# Changing a minibinder against a Sphingobium death-on-curing toxin

Our target was a type II toxin-antitoxin system death-on-curing family toxin from Sphingobium.

Target sequence: MPSEIFWLQPDDVIELHESGLQAFGGPSGIRDANLLHSALVAPWQLHSYNGENDILKLALRLCLRIAKNHPFIDGNKRAALGSMIEFLNINGHDLDPFLDAELTSIKRDIAPGTTMLSDLIKRLAAGETTEEEAYDFLRTLLTPFEFAEEHQASGTDGT

Starting binder: MRKKKKEKRGYMASLFELFAFYSKYINSNGPNDPEEIFEALFKYLKRKGKKDDSFDFLYDRFKSLFKKKDKKNDKEKALEYFLFFYDIFKSL

However plausible they sound, the structures and binding effects here were all computed, and none was measured.

## R9K/R61K/K75Y/E80R

Predicted binding after R9K/R61K/K75Y/E80R was stronger, and this mutant became the working design. Binder Lys61 kept arginine's salt bridge to target Asp94 but let go of Phe145. Binder position 9 gave up its salt bridge to Glu15, while Tyr75 and Arg80 made no lasting contact. The binder also settled differently, bringing its Lys8 against target Ile90. From this mutant alone, we could not assign the credit.

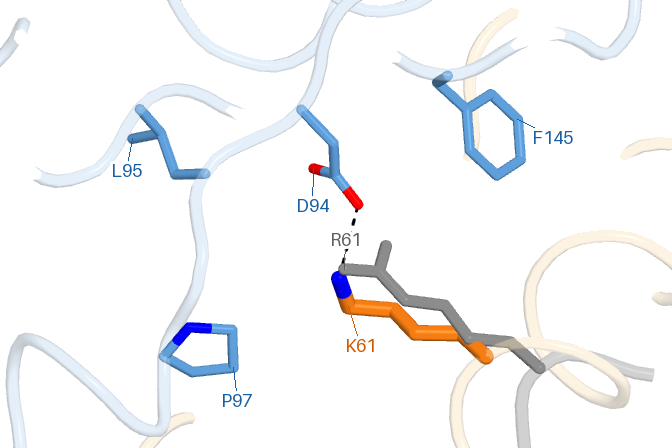
R61K near target Asp94, Leu95, Pro97 and Phe145, with the old side chain gray, the new one orange and target residues blue. The close-ups each come from a single predicted structure, whose polar contacts are dashed; the discussion ignores those that don't recur across predictions.

## K68N

The binder bearing K68N was predicted to perform like the working design, so we kept lysine. Neither side chain engaged the target from this binder loop, which probably explains why the charge was dispensable.

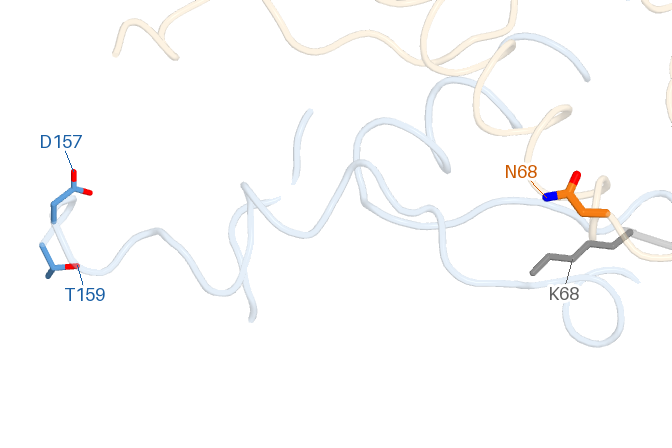
K68N, shown with target Asp157 and Thr159.

## K61R

According to the prediction, K61R made the binder worse at holding the target, and Lys61 stayed. This mutant reversed one of the earlier changes. Arginine still paired with target Asp94 and regained Phe145, but the binder moved, and its Tyr11 lost a hydrogen bond to Asp94. My inference is that the smaller charged tip of lysine shared that aspartate with Tyr11 more comfortably.

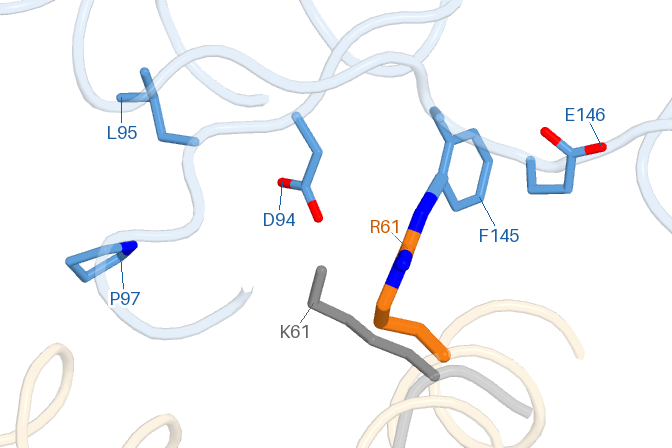
K61R beside target Asp94, Pro97 and Phe145.

## A13R

A13R came out of the calculation as a probable wash and was set aside. Like alanine, binder Arg13 rested against target Leu16. There was apparently room for a long side chain, but its charge found no partner.

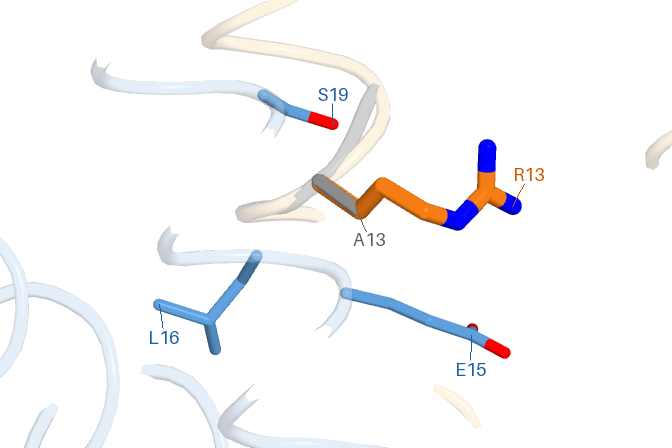
A13R with target Glu15, Leu16 and Ser19.

## F16E/A20F/F84R/F89Y

Mutant F16E/A20F/F84R/F89Y was predicted to be strongly affinity-lowering, and we dropped it. Binder Phe16 had lain across target Leu16, Ser19, Gly20, Phe24 and Arg78; glutamate reached only Leu16 and Ser19. Putting a charge on that largely nonpolar patch was a likely cost, though it was not tested alone.

Binder Phe20 added contact with Gln22, Tyr89 hydrogen-bonded to the Gly82 backbone, and Arg84 traded Asp100 and Thr115 for Pro97 and Phe98. New contacts did not rescue the mutant.

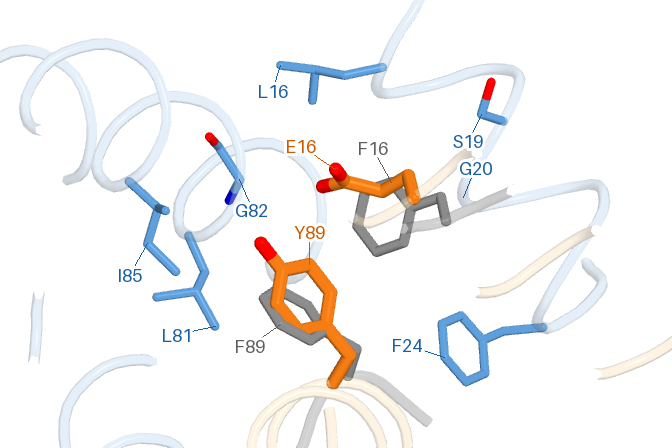
F89Y and F16E among target Leu16, Ser19, Phe24, Leu81 and Gly82.

## F57M/K61P/F66G/Y86L

Computed binding after F57M/K61P/F66G/Y86L was far weaker, so the working design stood. Binder Met57 lost the ring contacts with target Phe145 and Phe147, and Pro61 lost the Asp94 salt bridge. Proline, lacking a backbone hydrogen to donate, may also have strained the third helix. Binder Leu86 still met target Phe24, and position 66 remained out of contact. I would suspect positions 57 and 61, without being able to separate them.

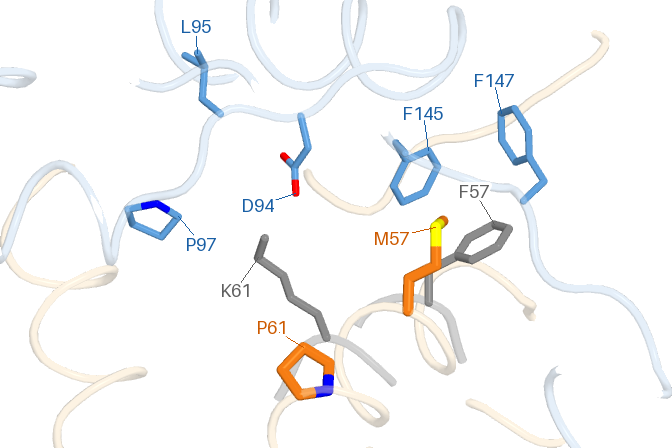
F57M and K61P opposite target Asp94, Phe145 and Phe147.

## F84S

The binder bearing F84S underperformed the working design in the prediction and was discarded. Binder Phe84 had covered target Asp100, Ala101 and Thr115, whereas serine only grazed Pro97. The binder shifted, and its Tyr11 lost the Asp94 hydrogen bond. Serine was probably too short to span this site.

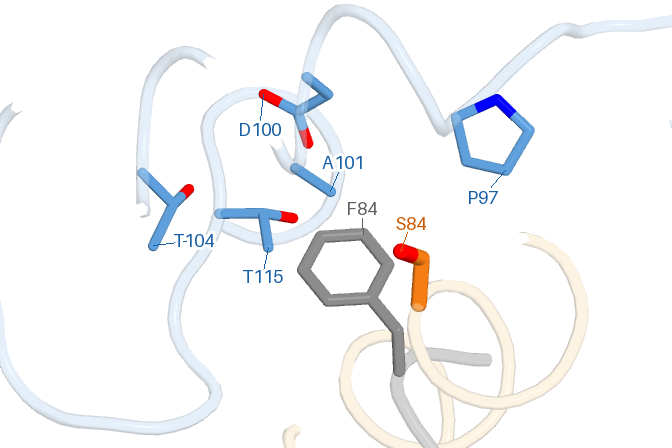
F84S near target Pro97, Asp100, Ala101 and Thr115.

## M12F

According to the prediction, M12F made the binder much worse at holding the target, so methionine stayed. Both residues touched target Gly82 and Ile85 and made a backbone hydrogen bond to Glu86. Phenylalanine no longer nestled against Glu86, however, and binder Phe16 lost target Phe24. These modest differences did not explain so large a drop; perhaps a broad, rigid ring fitted poorly against the target helix.

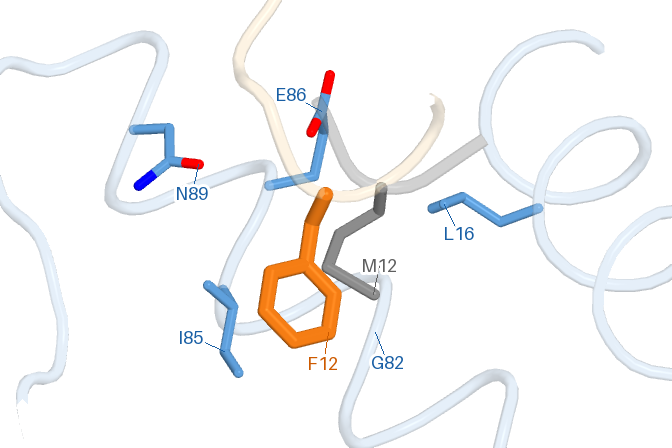
M12F against target Gly82, Ile85 and Glu86.

## Y81W

For Y81W, the computed verdict was a probable wash, and we retained tyrosine. Either ring at binder position 81 lay against target Pro97 and Phe98, suggesting that tyrosine already covered the useful surface.

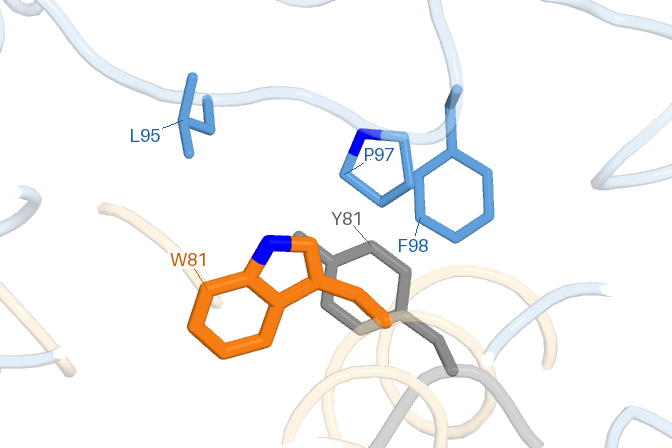
Y81W beside target Leu95, Pro97 and Phe98.

## A13Q/S64A/F66R/F84E

Mutant A13Q/S64A/F66R/F84E was predicted to be affinity-preserving and was not carried forward. Binder Gln13 added hydrogen bonds to target Ser19 and the Leu16 backbone. Glu84 kept Ala101 and reached Pro97, but left Asp100 and Thr115. Binder positions 64 and 66 stayed clear of the target. Gains at 13 may have offset losses at 84, or glutamate may simply have been long enough to serve.

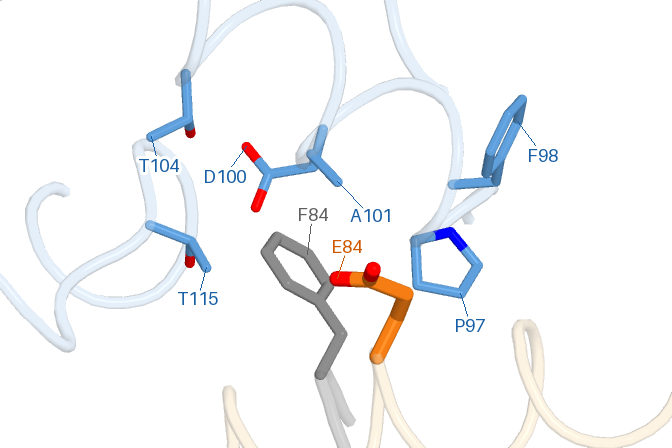
F84E with target Pro97, Asp100, Ala101 and Thr115.

## E7R/M12I/F16Y/K63M

Expected binding after E7R/M12I/F16Y/K63M was about the same, and the working design remained. Binder Arg7 newly reached target Gln9 and the Trp7 backbone, while Met63 made no contact. Tyr16 exchanged contact with Phe24 for a hydrogen bond to the Arg78 backbone. Ile12 lost its side-chain contact with Glu86, just as phenylalanine had, so that loss alone was unlikely to explain M12F.

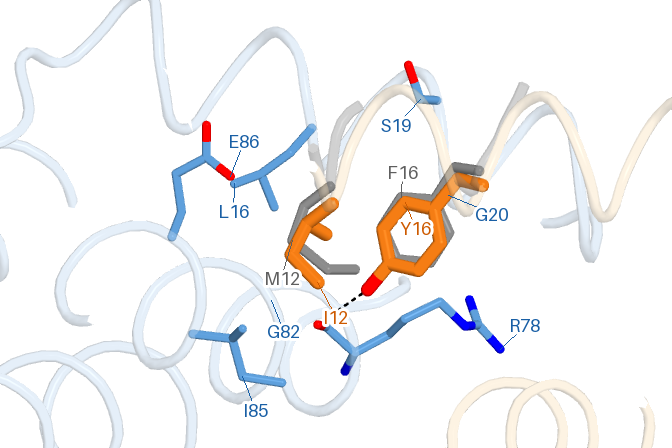
F16Y and M12I among target Leu16, Arg78, Gly82, Ile85 and Glu86.

## Y11K/M12I/K67Y/K71L

The binder bearing Y11K/M12I/K67Y/K71L was predicted to fall far short of the working design, and we dropped it. Binder Tyr11 had rested on target Ile85, Asn89 and Asp94. Lysine formed a salt bridge to Asp94 and touched Phe145, but lost Ile85 and the backbone hydrogen bond to Glu86. In the altered pose, binder Ile12 held only Ile85, and positions 67 and 71 stayed away from the target. Since M12I had been tolerated in other company, removing the tyrosine looked the likelier cause.

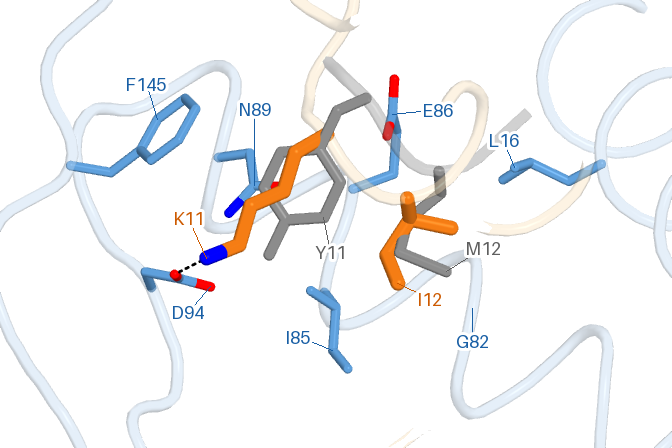
Y11K and M12I near target Ile85, Glu86, Asn89 and Asp94.

## F84H

According to the prediction, F84H made the binder better at holding the target, and this mutant became the working design. Binder His84 preserved the contacts with target Asp100, Ala101 and Thr115, added Thr104, and hydrogen-bonded to Asp100 and the Ala101 backbone. Binder Lys61 and Phe62 also reached target Phe98. Histidine probably suited this partly polar site because it offered a flat ring with nitrogens able to form hydrogen bonds.

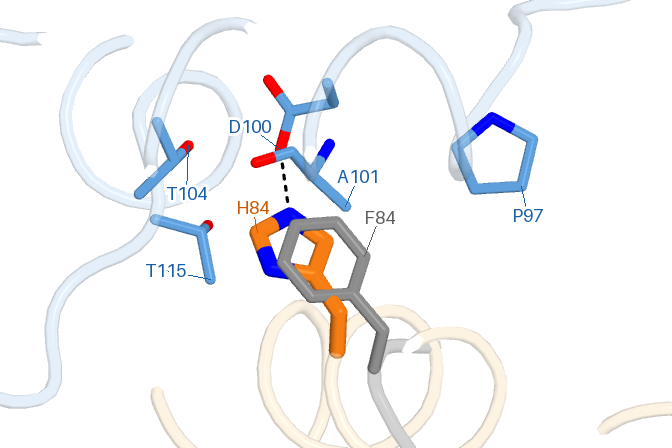
F84H among target Asp100, Ala101, Thr104 and Thr115.

## F57A/K63I/R80K/Y81H

F57A/K63I/R80K/Y81H was computed to be a probable impairment, and a large one, so it was set aside. Binder Ala57 lost target Phe145 and only brushed Phe147. Binder Tyr81 had by now been contacting Phe98, Ala101 and Glu102, with a hydrogen bond to the glutamate; histidine reached just Pro97 and Phe98. Lys80 skimmed Phe98, Ile63 made no contact, and the binder repositioned. Shrinking both aromatic side chains plausibly did the damage, though neither change was isolated.

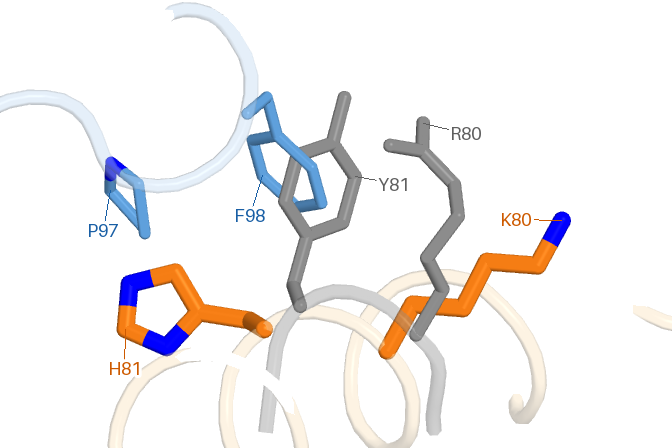
Y81H and R80K near target Pro97 and Phe98, with the old binder laid onto the new pose.

## K8P/S23N/R80Y/Y86W

Mutant K8P/S23N/R80Y/Y86W was predicted to preserve affinity, and we did not adopt it. Binder Pro8 touched target Phe6 and Ile90 as lysine had, suggesting that this contact needed no charge. Trp86 kept Phe24, while Asn23 and Tyr80 only skirted the target.

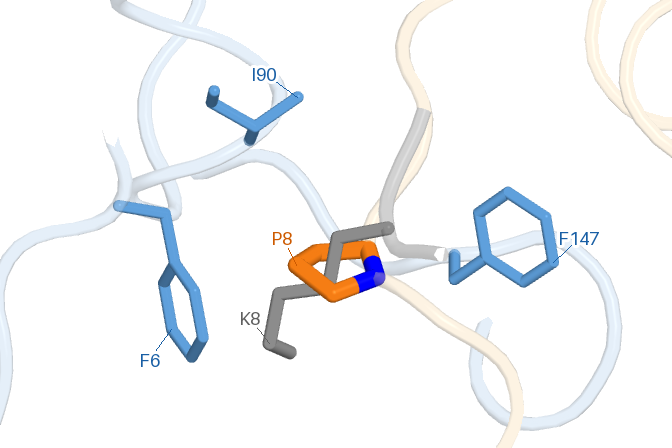
K8P beside target Phe6, Ile90 and Phe147.

## What the predictions favored

The best design carried R9K/R61K/K75Y/E80R/F84H. It was predicted to bind far better than the starting binder, with a confidently modelled interface.

Final binder: MRKKKKEKKGYMASLFELFAFYSKYINSNGPNDPEEIFEALFKYLKRKGKKDDSFDFLYDKFKSLFKKKDKKNDYEKALRYFLHFYDIFKSL

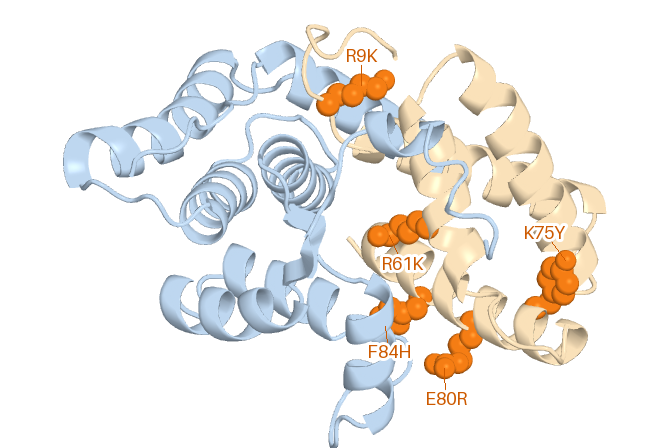
The whole final complex, with the target pale blue, the binder pale orange and side chains that differ from the start as orange spheres.

So what did this target want? Along the binder's first helix, the predictions favored Tyr11 against target Ile85, Asn89 and Asp94, methionine or possibly isoleucine at 12 against Gly82 and Ile85, and an aromatic ring at 16 over Leu16 and Gly20. In the third helix, they favored Phe57 against target Phe145, and lysine over arginine at 61 to pair with Asp94.

In the fourth helix, they favored tyrosine or tryptophan at 81 against target Phe98, and histidine at 84 beside Asp100 and Ala101. Binder Phe89 and Leu92 supplied nonpolar contacts around target Arg78 and Leu81, and Ser91 hydrogen-bonded to Ser118, though none of these was tested alone.

The clearest changes to avoid were phenylalanine at binder position 12, serine at 84 and arginine at 61. With less certainty, because the changes came in groups, the predictions also argued against charges at 11 or 16, proline at 61, and smaller side chains at 57 or 81.